# Designing an antibody Fv against a polyketide cyclase

The target was a polyketide cyclase from Actinomycetota.

Target sequence: MARYVGTVQSNRPADEVFEDLADFTSVAQWDPGVASCEHTGGRKGEVGCRFHVVQDTTGPDIGIDYAITEIEHPRRVVLRGTNAWLVSIDVIVVEPTATGCEVTYDATIKLKGPLALADPLMSLGLKRIGAKAKKGLTDHVNA

Starting Fv, numbered sequentially along each chain: VH: EVQLVESGGGLVKPGGSLKLSCAASGFTFSQHIMSWVRQTPEKRLELVAHINANSFFTYYPDTVKGRFTISRDNAKNTLYLQMSSLKSEDTAMYYCTRGGKLRRFADYWGQGTTLTVSS VL: DIVMTQSHKFMSTSVGDRVSITCKASQDVGNHVAWYQQRPGQSPKLLIYSASNRFTGVPDRFTGSGSGTDFTFTISSVQAEDLAVYYCQQYNSKPLTFGGGTKLEIK

Here is the predicted structure of the unmutated complex.
């Protein structure tokens, strides 16, 4: 299991930032570990909206199918990503501040089955979580 | 050069329907938030509808909600406003406006198309 | 809805004067305010965003200031082509709302 919790500040209105991030296709613009993300089904902006993410690894790229499982517009969205080997839970919260907003990205990745104790970042060579993703998010929400 | 060209305005009876179009050029349309803003005969500006770049979120003020539908075709670089159940209060100049990539204020405005709702 | 109030509907001035147009929000909007100019017979165009940032190509004589609820748009030396209606707008919260406009007349 690997977990990342990052908090960044933005000078933009909370509603603007939330709607940008809740369209999860935006993750390909700010997370250097994500090669692509496209909407694949479900009603846009609602629970059940689905995406396909292609994640860069140290080895072959891997696909992860995400769905919005909870959305509380305009401040919170939860996405669940799965494939044959992993589950990812990504929680995005956007809170207004006096000068704009604060974004918290809380991602947990776990391997399925008997490998659940293994580190998914090391096992799959994932590049998605870490300081580079935090910098990318910061730059994106202040662009 | 950024260009926004509205079309489809005209004279319509109360209760009627009309569809506005906005042809966009000179920028990557699919990366921008787009809106319709109307200017009443009294020169007041009102947001009519808002749509983000990938159509994930739309917004309508209560005055038009349920009657107006904003949409976009990113392959054709075109923004639309479908209007129904038109009222005399909908009489206005309708502007297509471009937001920033992630910003809602309108950095470019079209020349507008006029809708008149009258018996 | 957040109401944006421009207390003066009309202001009269002369070329070379300094003029300030005010806008008050009914609740705190941070610095998320834009200012637009609409010359006679033209569509609006953006001058100022984020309360104080000039948009590309906007002359230096146009400035904006304020935060929270009180905002000011200033023309430091009015020119004849500045005859227009000026609108403030908040984009902090939906619905995005505009002020009623201030018409600047040049003597």
């Amino acid at each position: 299991m690997a977990r990342y919790v990052g908090t960044v500040q933005s000078n933009r209105p909370a509603d603007e930032v939330f709607e940008d991030l809740a369209d999860f296709t935006s993750v390909a613009q700010w997370d250097p570990g994500v090669a692509s993300c496209e909407h694949t089904g479900g009603r846009k902006g609602e629970v059940g909206c689905r995406f396909h993410v292609v994640q860069d690894t140290t080895g072959p790229d891997i696909g992860i199918d995400y769905a919005i499982t909870e959305i509380e517009h305009p401040r919170r969205v939860v996405l669940r990503g799965t494939n044959a080997w992993l589950v990812s839970i990504d929680v995005i919260v956007v809170e207004p501040t006096a000068t704009g907003c604060e974004v918290t990205y809380d991602a947990t990745i776990k391997l399925k089955g008997p490998l659940a104790l293994a580190d998914p970042l090391m096992s799959l060579g994932l590049k998605r979580i870490g300081a580079k993703a935090k910098k990318g998010l910061t730059d994106h929400v202040n662009a | 050069e950024v260009q926004l060209v509205e079309s489809g305005g005209g004279l319509v009876k109360p209760g009627g329907s009309l569809k506005l179009s906005c042809a966009a050029s000179g920028f990557t349309f699919s990366q921008h938030i787009m809106s319709w803003v109307r200017q009443t005969p009294e020169k007041r500006l009102e947001l009519v509808a808002h749509i983000n770049a990938n159509s994930f979120f739309t917004y309508y003020p209560d005055t038009v909600k349920g009657r107006f539908t904003i949409s976009r075709d990113n392959a054709k670089n075109t923004l639309y406003l479908q209007m129904s159940s038109l009222k005399s209060e909908d009489t206005a100049m309708y502007y297509c406006t471009r937001g920033g990539k992630l910003r809602r204020f309108a950095d470019y405005w079209g020349q507008g198309t006029t809708l008149t709702v009258s018996s | 809805d957040i109401v944006m109030t421009q207390s003066h509907k009309f202001m009269s001035t002369s070329v070379g004067d300094r003029v300030s147009i005010t806008c008050k929000a009914s609740q705190d909007v941070g610095n998320h305010v834009a200012w637009y100019q609409q010359r006679p017979g033209q569509s609006p165009k953006l001058l100022i965003y984020s309360a104080s940032n000039r948009f590309t190509g906007v002359p230096d004589r146009f400035t904006g200031s304020g935060s929270g609820t009180d905002f000011t748009f200033t023309i430091s030396s009015v020119q004849a082509e500045d005859l227009a209606v000026y609108y403030c707008q908040q984009y902090n919260s939906k619905p995005l709302t505009f002020g009623g406009g201030t018409k600047l007349e040049i003597k």

Every structure and outcome here reflects how a computer model saw the interface, and none was measured in a lab.

## 1. Heavy-chain leucine 102 to aspartate

Heavy-chain Leu102, in CDR-H3, lay against target Arg12 and Asp20 and made a backbone hydrogen bond to Arg12. Replacing it with aspartate gave a variant that scored far below the starting design.

The model could no longer place the antibody with confidence. Although aspartate can pair with arginine, this position also faced target Asp20, with Glu16 nearby, so repulsion between negative charges was a likely cause.

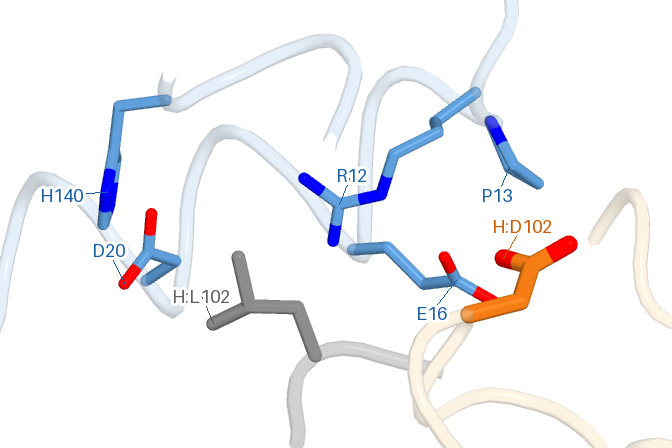
Heavy-chain leucine 102 to aspartate, overlaid on the earlier pose near target Arg12, Glu16 and Asp20, with the old side chain gray, the new one orange and target residues blue. Dashes in these pictures mark polar contacts in a single prediction; some don't hold up in repeat predictions, and the text doesn't count them.

## 2. Heavy-chain asparagine 52 to arginine

In CDR-H2, heavy-chain Asn52 only grazed target Glu19. The calculation strongly disfavored arginine in its place, and the starting design remained the running best.

No dependable binding geometry emerged. A salt bridge to Glu19 might have seemed within reach, but opposite charges help only if the side chain fits, and arginine was probably too long for this space.

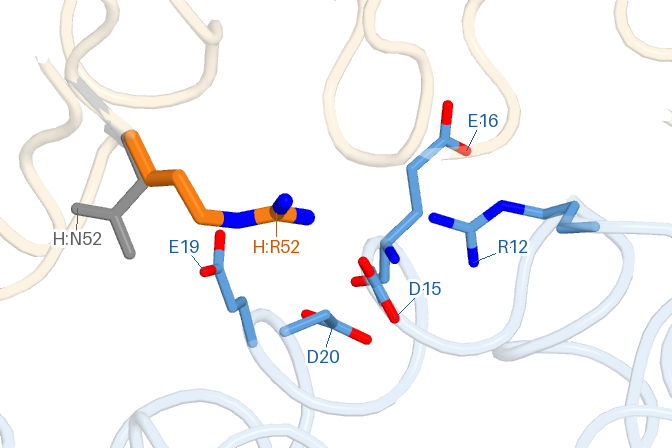
Heavy-chain asparagine 52 to arginine, superimposed on the earlier pose beside target Asp15, Glu16 and Glu19.

## 3. Heavy-chain alanine 53 to proline

Heavy-chain Ala53, also in CDR-H2, had no consistent contact with the target. With proline there, the variant scored above the starting design and became the running best.

Proline made no lasting contact either. Elsewhere, heavy-chain Arg104 gained a salt bridge to target Asp15, while heavy-chain Leu102 stopped resting on target Asp20. These distant shifts did not clearly explain the gain. Because its ring restricts the backbone, proline may have steadied the loop in a useful shape.

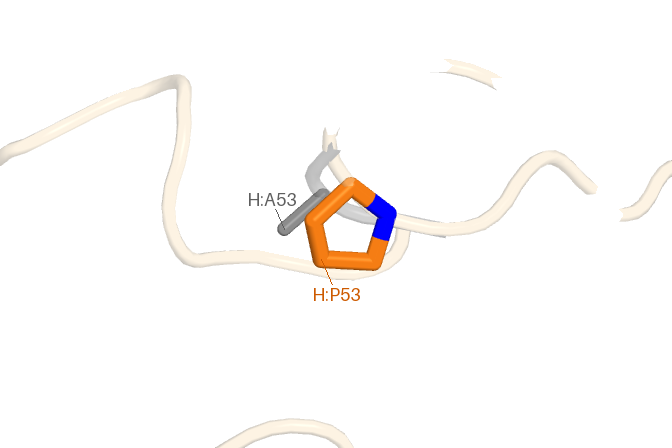
Heavy-chain alanine 53 to proline, with no target residue close enough to draw.

## 4. Heavy-chain serine 55 to arginine

Further along that loop, heavy-chain Ser55 brushed target Lys44. The arginine substitution fell far below the running best.

The predicted complex became uncertain. Swapping a small, neutral side chain for a long, positive one beside a lysine plausibly brought both crowding and repulsion.

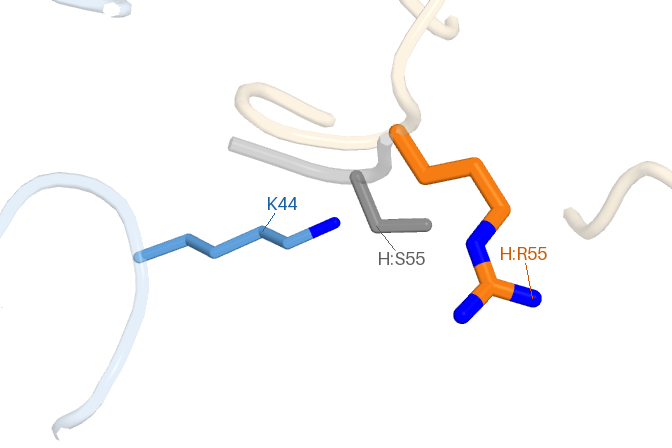
Heavy-chain serine 55 to arginine, next to target Lys44.

## 5. Heavy-chain arginine 104 to phenylalanine

Heavy-chain Arg104, in CDR-H3, formed salt bridges with target Asp15 and Glu19, leaned on Asp15 and Glu16, and hydrogen-bonded to Glu16 through its backbone. Phenylalanine was favored by the calculation, so it joined heavy-chain Pro53 in the running best.

The salt bridges disappeared, but the packing on Asp15 and Glu16 and the backbone bond survived. This suggested that covering the target helix mattered more here than matching its charge. Exposed salt bridges often contribute little because water competes for both partners, whereas an aromatic ring can cover the carbon atoms of acidic side chains.

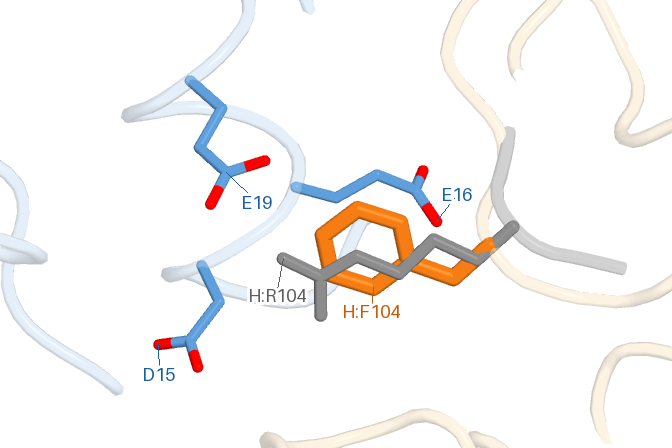
Heavy-chain arginine 104 to phenylalanine, alongside target Asp15, Glu16 and Glu19.

## 6. Heavy-chain phenylalanine 104 to aspartate

The newly installed heavy-chain Phe104, resting on target Asp15 and Glu16, was next changed to aspartate. This variant scored far below the running best, and phenylalanine stayed.

The model found no convincing arrangement for the complex. Arginine and phenylalanine had both offered a broad packing surface. Aspartate offered little and probably put a negative charge among three acidic target residues.

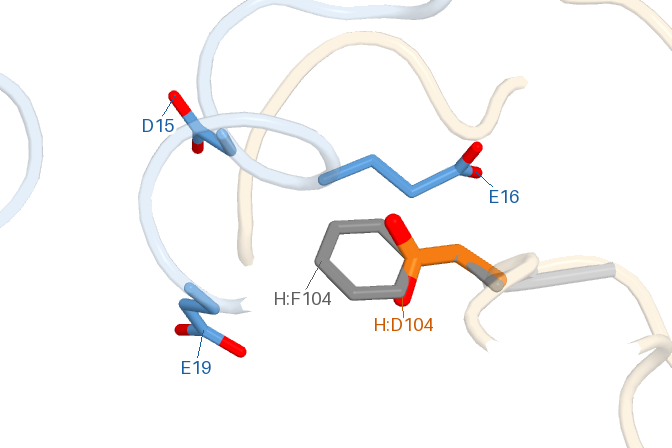
Heavy-chain phenylalanine 104 to aspartate, overlaid on the earlier pose near target Asp15, Glu16 and Glu19.

## 7. Heavy-chain phenylalanine 57 to glutamate

Heavy-chain Phe57, in CDR-H2, nestled against target Glu19, Ala22, Gly45, Ile71 and His73. Glutamate at this position was heavily disfavored.

The antibody's placement became unreliable. Ala22 and Ile71 made this a partly hydrophobic patch, well suited to a ring. Glutamate would likely have lost that packing while bringing its charge close to target Glu19.

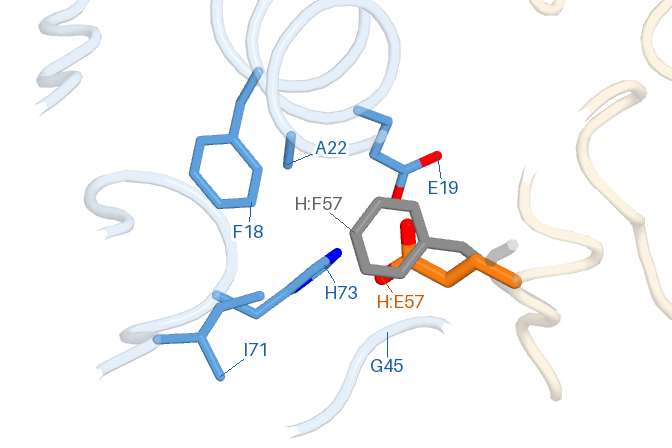
Heavy-chain phenylalanine 57 to glutamate, superimposed on the earlier pose among target Glu19, Ala22, Gly45, Ile71 and His73.

## 8. Heavy-chain asparagine 52 to threonine

Heavy-chain Asn52, still in only glancing contact with target Glu19, was this time replaced by threonine. The variant scored above the running best and took over, carrying heavy-chain Pro53 and Phe104 with it.

Threonine packed against Glu19, and heavy-chain His50 gained a hydrogen bond to the same glutamate. Taken with the arginine result, this suggested a tight space in which a compact, branched side chain could settle while leaving room for its neighbors.

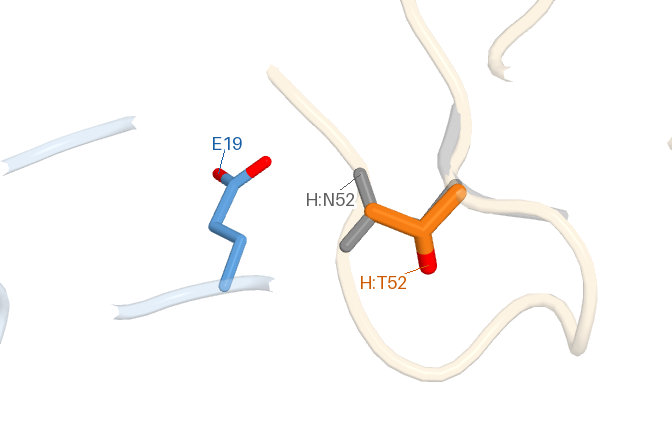
Heavy-chain asparagine 52 to threonine, beside target Glu19.

## 9. Heavy-chain arginine 103 to lysine

In the running best, heavy-chain Arg103 of CDR-H3 made a salt bridge with target Glu16 and lay against both Glu16 and the similarly charged Arg12. Lysine scored about level with it, so arginine was retained.

The lysine gave up the salt bridge and packing but hydrogen-bonded to the backbone of target Ala143. Its charge remained near Arg12. The new bond may have offset the losses, or the original contacts may have contributed little.

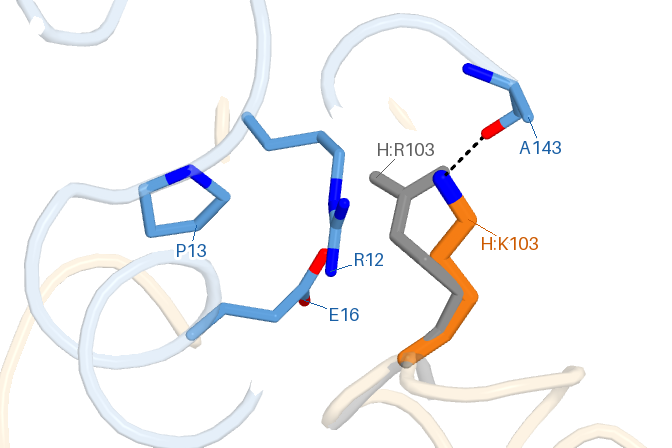
Heavy-chain arginine 103 to lysine, near target Arg12, Glu16 and Ala143.

## 10. Heavy-chain phenylalanine 56 to asparagine

The ring of heavy-chain Phe56, in CDR-H2, sat against target Asp23, His39, Lys44, Cys49 and Phe51. Changing it to asparagine left the variant far below the running best.

Asparagine still touched Asp23 and Lys44 and even added a hydrogen bond to Asp23. However, it no longer reached His39, Cys49 or Phe51 on the target's strands. The added polar bond apparently could not make up for vacating this largely hydrophobic pocket.

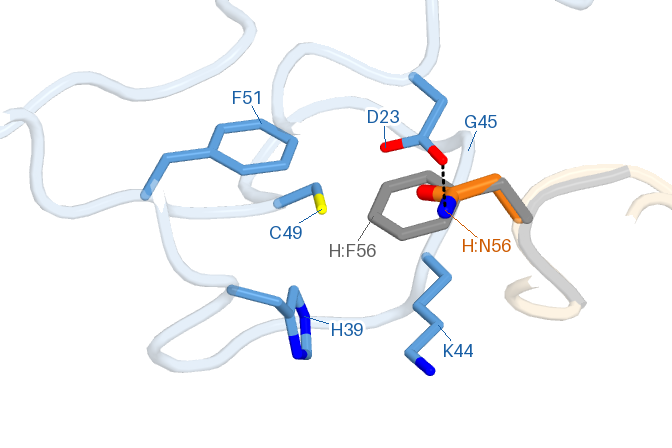
Heavy-chain phenylalanine 56 to asparagine, with target Asp23, His39, Lys44, Cys49 and Phe51.

## 11. Heavy-chain phenylalanine 56 to lysine

Another substitution put lysine in place of heavy-chain Phe56, in the same pocket bordered by target Asp23 and Lys44. The calculation disfavored it by a wide margin.

This time the model settled on no trustworthy complex. Lysine had length but no flat ring, and its charge may have been unwelcome near target Lys44. Both results at this position pointed to a need for bulky, hydrophobic packing.

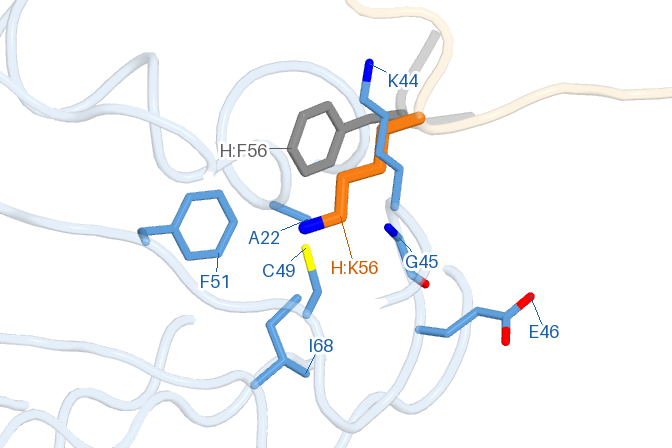
Heavy-chain phenylalanine 56 to lysine, overlaid on the earlier pose near target Lys44, Cys49 and Phe51.

## 12. Light-chain serine 93 to arginine

Light-chain Ser93, in CDR-L3, made only marginal contact with target Asp15. Arginine was neither favored nor disfavored, and it was not carried forward.

It formed no salt bridge with Asp15 and instead came near the positive charge of target Arg75. Heavy-chain Phe104 also lost a contact with target Glu19 that it made in the running best. A position at the rim of the interface could presumably absorb such changes.

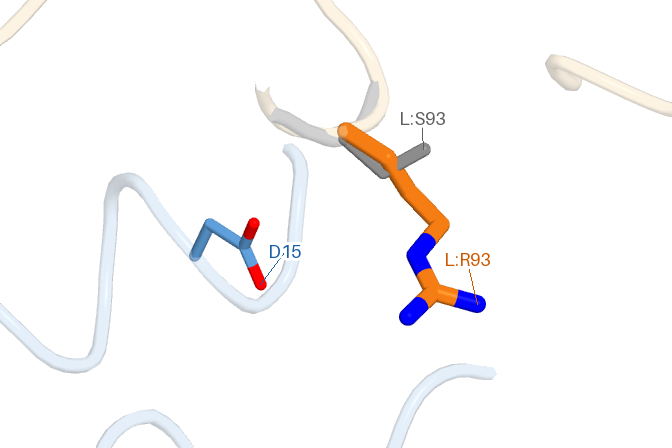
Light-chain serine 93 to arginine, near target Asp15.

## 13. Heavy-chain leucine 102 to arginine

By this point, heavy-chain Leu102 held the target only through its backbone hydrogen bond to Arg12. The arginine variant scored roughly even with the running best, which kept its leucine.

Arginine preserved that bond, packed against target Asp20 and His140, and formed a salt bridge with Asp20. Meanwhile, heavy-chain Phe104 lost its contact with target Glu19, possibly cancelling the benefit. The position seemed to accept a neutral or positive side chain, but not the negative aspartate tried earlier.

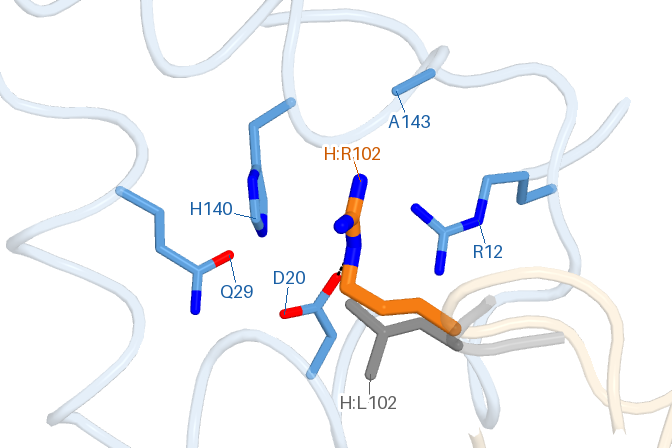
Heavy-chain leucine 102 to arginine, among target Arg12, Asp20 and His140.

## 14. Light-chain asparagine 92 to isoleucine

Light-chain Asn92, in CDR-L3, skimmed target Pro13 and Asp15. Substituting isoleucine made no appreciable difference to the calculation, and asparagine stayed.

Isoleucine touched those residues just as lightly, so its hydrophobic surface probably had little to cover. Light-chain His32 gained packing on target Arg12 but lost its hydrogen bond to the backbone of target Asn11. Heavy-chain His50 and Phe104 both lost their contacts with target Glu19. These shifts did not readily explain the level outcome.

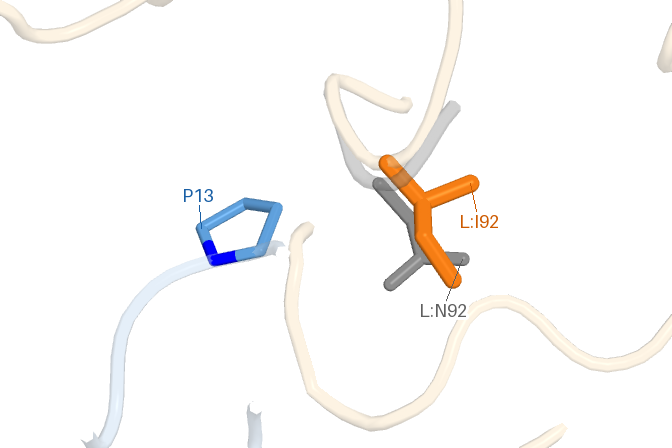
Light-chain asparagine 92 to isoleucine, beside target Pro13.

## The final design and what the target wants

The best design was variant 8, which scored far above the start and had a confidently predicted interface. It carried three heavy-chain substitutions: asparagine 52 to threonine, alanine 53 to proline and arginine 104 to phenylalanine.

Final Fv: VH: EVQLVESGGGLVKPGGSLKLSCAASGFTFSQHIMSWVRQTPEKRLELVAHITPNSFFTYYPDTVKGRFTISRDNAKNTLYLQMSSLKSEDTAMYYCTRGGKLRFFADYWGQGTTLTVSS VL: DIVMTQSHKFMSTSVGDRVSITCKASQDVGNHVAWYQQRPGQSPKLLIYSASNRFTGVPDRFTGSGSGTDFTFTISSVQAEDLAVYYCQQYNSKPLTFGGGTKLEIK

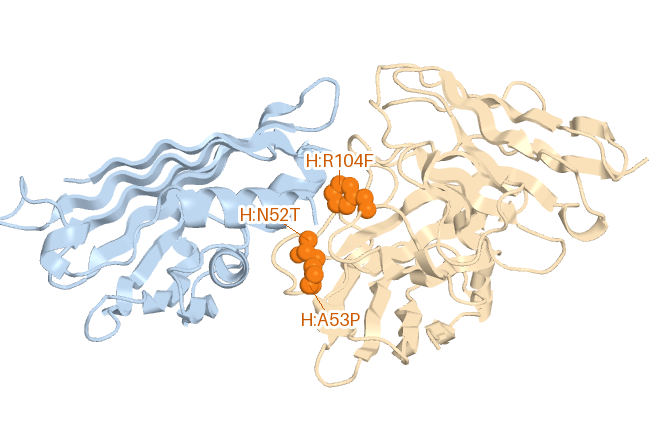
The whole final complex, with the target in pale blue, the binder in pale orange and side chains that differ from the start as orange spheres.

The predictions favored an interface carried by three heavy-chain aromatic rings. Phe56 filled the pocket at target His39, Cys49 and Phe51, Phe57 covered target Ala22, Ile71 and His73, and Phe104 lay across target Asp15, Glu16 and Glu19. They also favored a compact threonine at heavy-chain position 52, against target Glu19, and proline at position 53.

Polar contacts surrounded this core. Heavy-chain His50 and light-chain Lys94 engaged target Glu19, and heavy-chain Asn54 hydrogen-bonded to target Asp23, Thr25 and Lys44, though none of these antibody residues was varied. Heavy-chain positions 102 and 103 and light-chain positions 92 and 93 each tolerated an alternative without gaining from it.

The calculation disfavored acidic side chains at heavy-chain positions 57, 102 and 104, arginine at 52 or 55, and polar or charged replacements for the ring at 56. Although much of this target surface was acidic, adding positive charge never improved the predictions, which favored close packing and side chains sized to their space.